Mutating an antibody against a Sodalis flagella synthesis protein

The target was a flagella synthesis protein from Sodalis: MKTLETLLAAMAELLIKLEATLAQEQQLLSAGQVNAPLLHRTTETKDEQLSTLQHMNHQRQLLEQETGLQAPYESDAGLHADWEIILNHTRALQQRNQRNGLLLDVHLKLNQRGLSTMSEQRSLSRMYDPTGHASAQALLGPKFSV

The starting antibody Fv, numbered sequentially along each chain: VH: EVKLEESGGGLVQPGGSMKLSCAASGFTFADYSMDWVRQSPEKGLEWVAEILPSEENPAIHYAESVKGRFTVSRDDSKSSVYLQMNSLRAEDTGIYYCSGAAFQYWGQGTLVTVSA VL: QVVLTQSPGIMSASPGEKVTITCSASSSLRNMYWFQQKPGTSPKLWIYSTSNLASGVPARFRGSGSGTSYSLTISRMEAEDAATYYCQQVNTYPLTFGGGTKLEIK

All structures and binding effects here were computed, not measured.

The first trial changed A to P at heavy-chain position 101, in CDR-H3, where alanine grazed the target's E84. The modelled interaction got stronger, and this became the baseline. Proline made no more contact, but heavy-chain H61 gained a hydrogen bond to the target's E74 backbone, while heavy-chain Y32 and A102 lost some contacts. Proline's rigid ring may have favored a slightly different fit.

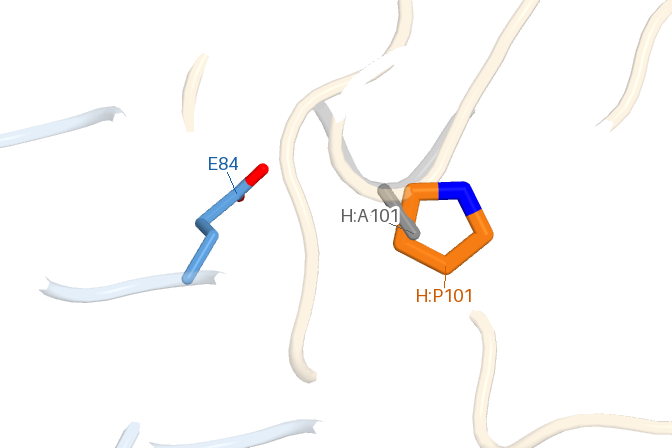
Heavy-chain A to P at position 101 beside E84, with the old side chain gray, the new one orange and target residues blue. Dashes in these pictures mark polar contacts in a single prediction; the text goes by what most predictions agree on, which may be fewer bonds.

Trial 2 combined light-chain Y to M at position 48 and V to L at 90. The framework tyrosine had rested on the target's I85 and hydrogen-bonded to H89, and the valine had touched A81. The modelled interaction got much weaker. Methionine reached I16 and I85 but lost the hydrogen bond, and leucine lost A81, so either could have been responsible.

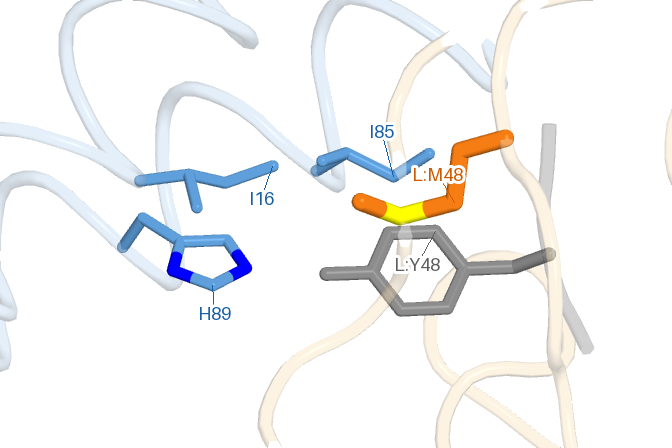
Light-chain Y to M at position 48, with target I16, I85 and H89.

Trial 3 paired that same light-chain methionine with heavy-chain S to G at position 33 and L to T at 52. The serine had hydrogen-bonded to the target's H80 and E84, and the leucine had lain against E74 and H80. The set was predicted to be strongly deleterious. No reliable binding arrangement emerged, perhaps because several anchors were removed together.

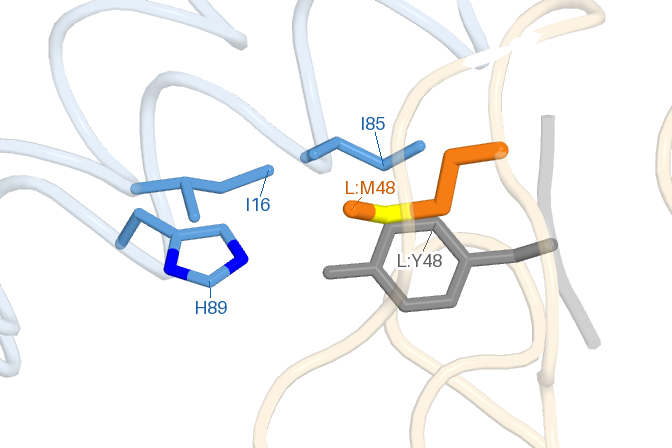
Light-chain Y to M at position 48, near target I16, I85 and H89.

In trial 4, heavy-chain position 55, a CDR-H2 site without lasting target contact, went from E to D. Predicted binding was essentially unchanged, and the baseline stayed. The shorter acid found no partner either.

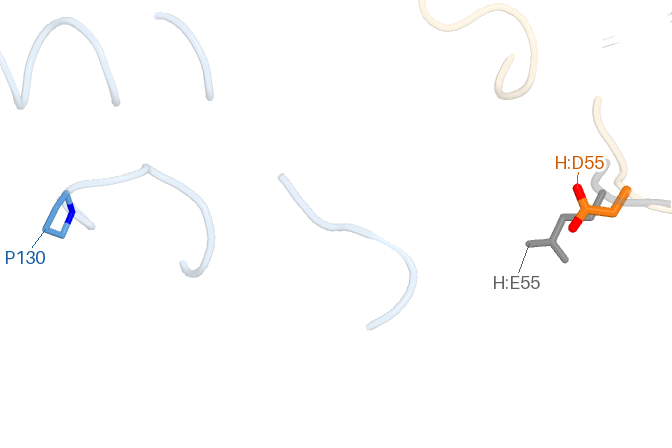
Heavy-chain E to D at position 55, with target P130.

Trial 5 tried E to F at that position alongside light-chain S to F at 49, where serine brushed the target's D82 and I85. The pair was predicted to be neutral. Light-chain F49 settled against the target's A9, A12, E13 and D82, but light-chain R30 lost its salt bridge to D76, possibly offsetting the added contact.

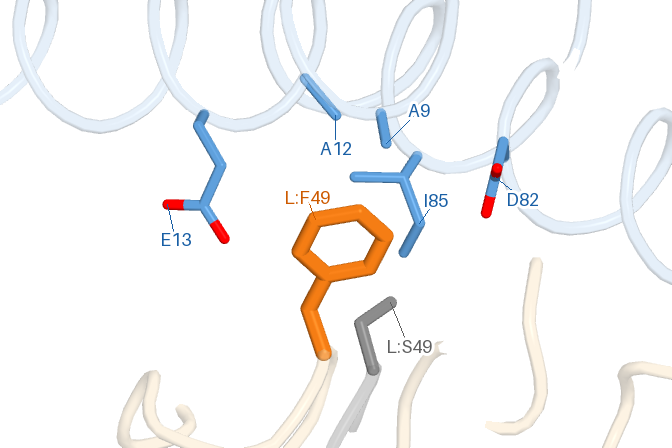
Light-chain S to F at position 49, with target A9, A12, E13, D82 and I85.

Trial 6 made heavy-chain L to G at position 52, the residue against the target's E74 and H80, and light-chain Y to F at 33, which skimmed A81 and I85. The modelled interaction got weaker. Phenylalanine met I85, but glycine lost H80 and hardly reached E74. The missing leucine side chain was a plausible cause, though it was not tested alone.

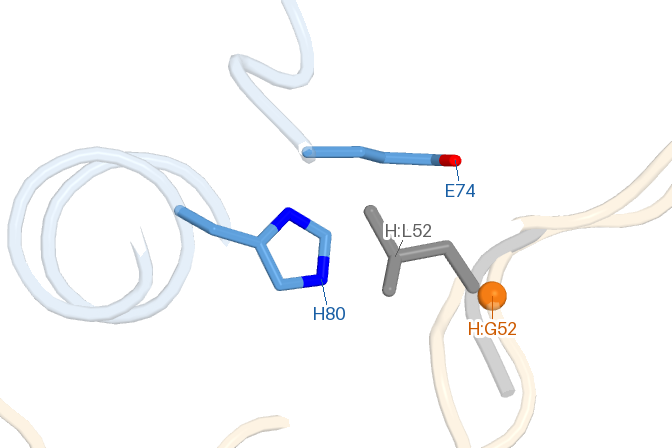
Heavy-chain L to G at position 52, with target E74 and H80.

Trial 7 changed N to Y at light-chain position 91, whose backbone hydrogen-bonded to that of the target's G78. This was predicted to be deleterious. The bond survived, and the contacts did not explain the decline.

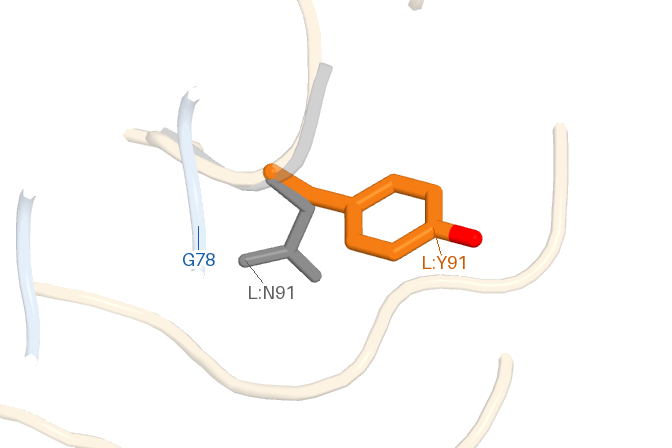
Light-chain N to Y at position 91, with target G78.

Trial 8 changed A to W at heavy-chain position 30, a CDR-H1 residue clear of the target. The modelled interaction held level. Even tryptophan made no consistent contact, suggesting that this site lay outside the interface.

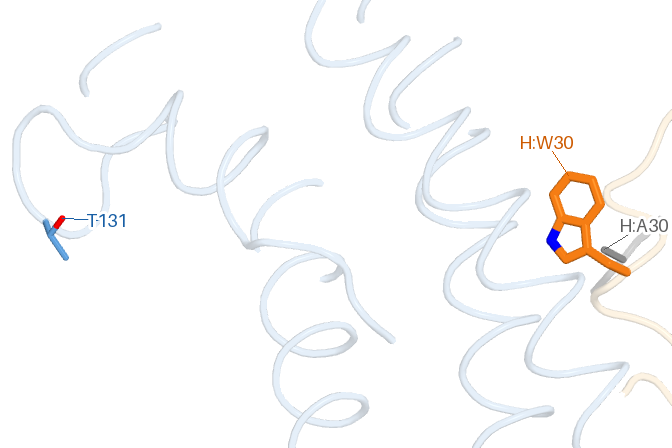
Heavy-chain A to W at position 30, with target T131.

Trial 9 made light-chain mutations Y to W at position 33, S to R at 49 and Y to L at 93. The first two old residues lightly touched the target's I85, and Y93 rested on A77. Together they were predicted to be neutral. Arginine formed salt bridges with E13 and D82, tryptophan met I85 and leucine kept A77, but heavy-chain H61 lost its bond to E74. Gains and losses may have cancelled.

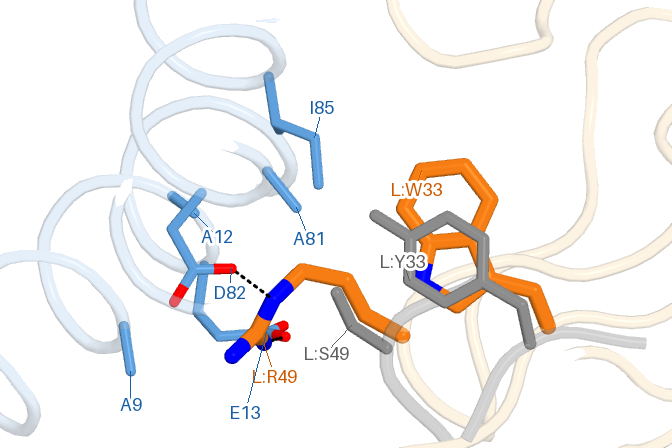
Light-chain S to R at position 49 and Y to W at 33, with target A9, A12, E13, A81, D82 and I85.

Trial 10 combined heavy-chain T to Q at position 28, just touching the target's R91, with light-chain R to N at 30 and Y to L at 48. The arginine had formed salt bridges with E5 and D76, and the tyrosine had held I85 and H89. The modelled interaction weakened sharply, leaving no dependable placement. Losing both the charge and the tyrosine was a likely reason.

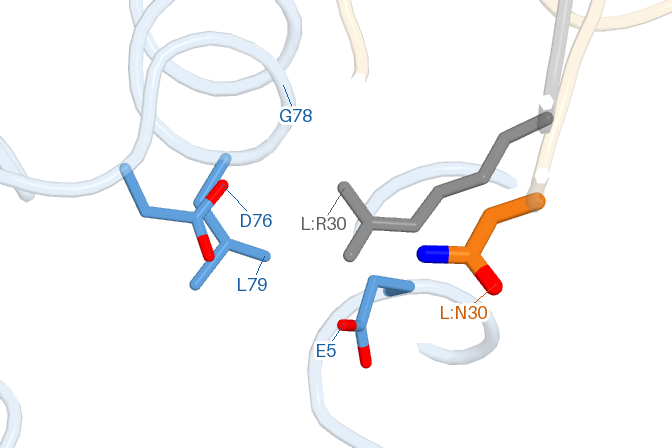
Light-chain R to N at position 30, with target E5, D76, G78 and L79.

Trial 11 changed Y to K at light-chain position 33, at the fringe of the target's A81 and I85. The predicted effect was neutral. Lysine made no lasting contact, so the tyrosine had probably contributed little.

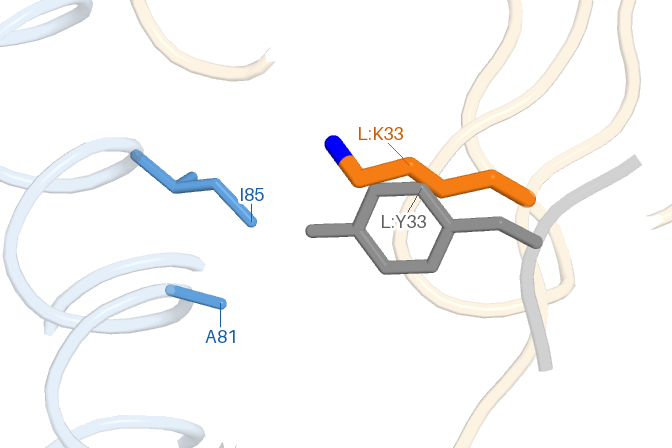
Light-chain Y to K at position 33, with target A81 and I85.

Trial 12 made heavy-chain A to G at position 30, away from the target, with light-chain Y to H at 48, against I85 and H89, and N to E at 52, grazing I16. This was predicted to be highly deleterious, and the antibody could not be placed with confidence. Every replacement of light-chain Y48 had accompanied a large drop, which implicated it, although other mutations were always present.

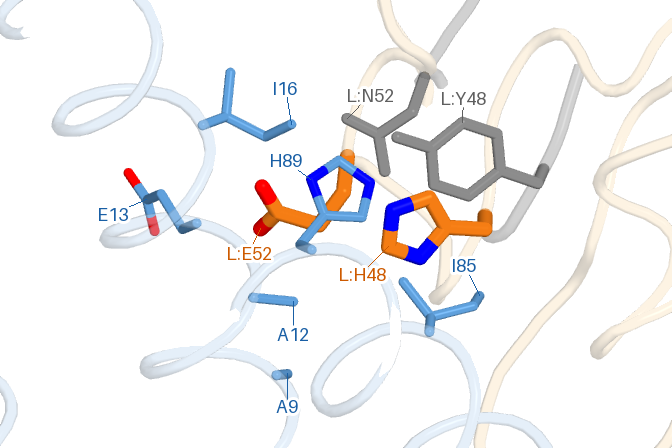
Light-chain Y to H at position 48 and N to E at 52, with target A9, A12, E13, I16, I85 and H89.

Trial 13 changed L to F at heavy-chain position 52, against the target's E74 and H80, and S to K at light-chain position 51, which had no regular contact. The pair was predicted to be beneficial and became the baseline. Phenylalanine kept both neighbors and added P72, while lysine came just within reach of E13. Broader packing, complementary charge or both may have outweighed a lost hydrogen bond between heavy-chain S33 and the target's E84.

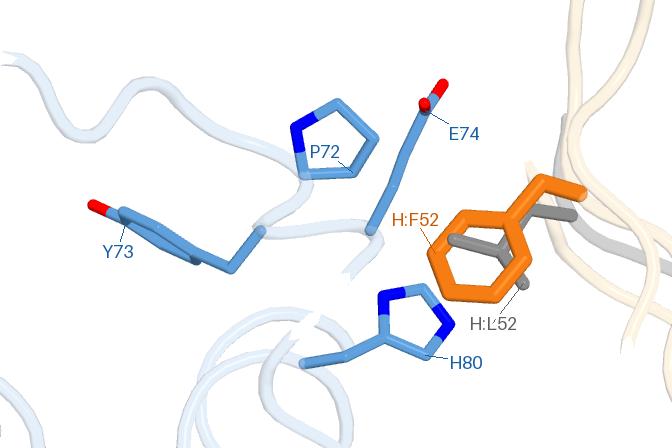
Heavy-chain L to F at position 52, with target P72, Y73, E74 and H80.

Trial 14 tested Y to L alone at light-chain position 93, the CDR-L3 residue on the target's A77. The modelled interaction got far weaker. Leucine lost A77, heavy-chain F52 lost P72, and heavy-chain H61 lost E74. Leucine had been tolerated in trial 9, so its effect apparently depended on the other mutations present.

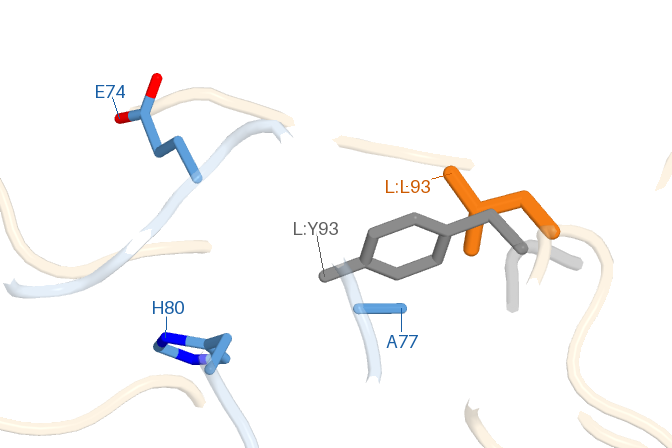
Light-chain Y to L at position 93, with target E74, A77 and H80.

Trial 15 changed P to H at heavy-chain position 101, where proline brushed the target's E84 and N88. Predicted binding stayed about the same, and proline was kept. Histidine hydrogen-bonded to N88, perhaps making up for the lost rigidity.

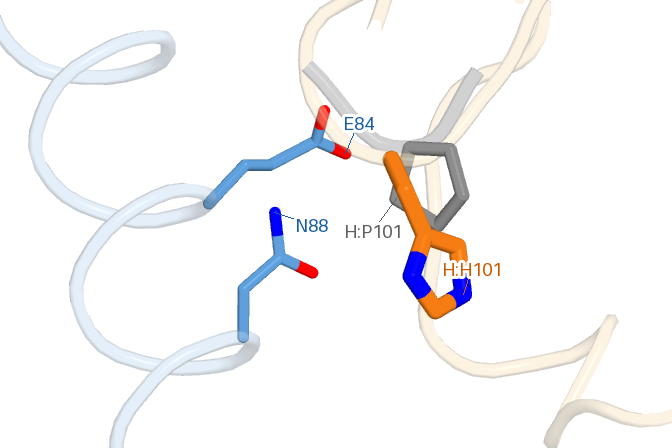
Heavy-chain P to H at position 101, with target E84 and N88.

Trial 16 made heavy-chain mutations Y to G at position 32, E to D at 55 and A to M at 102. The tyrosine had lain against the target's E84 and L87, the glutamate was free, and the alanine had a backbone hydrogen bond with E84. The modelled interaction strengthened, and all three were kept. Methionine retained that bond and spread across E84, I85 and N88, while heavy-chain S33 regained its bond to E84. Glycine may have made room for methionine, but neither was tested alone.

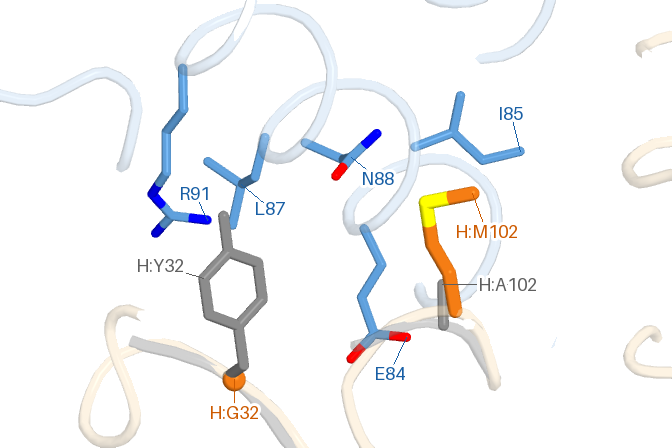
Heavy-chain A to M at position 102 and Y to G at 32, with target E84, I85, L87, N88 and R91.

The best design combined trials 1, 13 and 16, and was predicted to bind far better than the start: VH: EVKLEESGGGLVQPGGSMKLSCAASGFTFADGSMDWVRQSPEKGLEWVAEIFPSDENPAIHYAESVKGRFTVSRDDSKSSVYLQMNSLRAEDTGIYYCSGPMFQYWGQGTLVTVSA VL: QVVLTQSPGIMSASPGEKVTITCSASSSLRNMYWFQQKPGTSPKLWIYSTKNLASGVPARFRGSGSGTSYSLTISRMEAEDAATYYCQQVNTYPLTFGGGTKLEIK

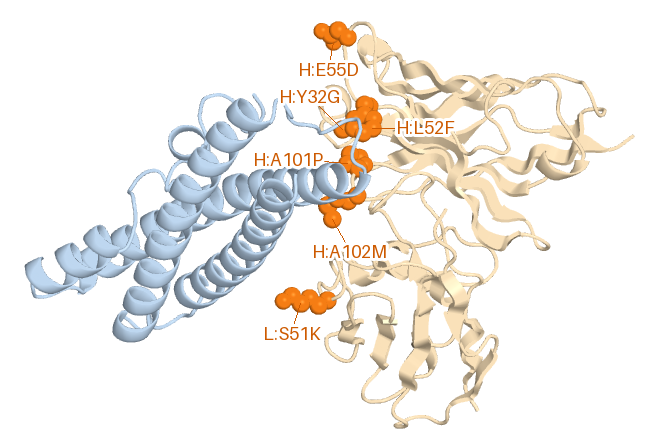
The final complex, with the target pale blue, the antibody pale orange and the changed side chains as orange spheres.

The predictions favor a binder that covers the target's helix from A77 to R91 and the loop before it. On the heavy chain, that means an aromatic at 52 against the target's P72, E74 and H80, and a long nonpolar side chain at 102 across E84, I85 and N88, tested alongside glycine at 32. Proline or histidine suits 101. Heavy-chain S33, H61 and Q104 supply hydrogen bonds, and D31 pairs with the target's R91.

On the light chain, the predictions favor tyrosine at 48 for the target's I85 and H89, tyrosine at 93 for A77, and positive charges at 30 and 51 facing E5, D76 and E13. Light-chain V90 and N91, whose backbones hold the target's G78, are best left alone. The results argue against replacing either tyrosine or shrinking heavy-chain position 52, and suggest little to gain from bulk at heavy-chain 30 and 55 or light-chain 49.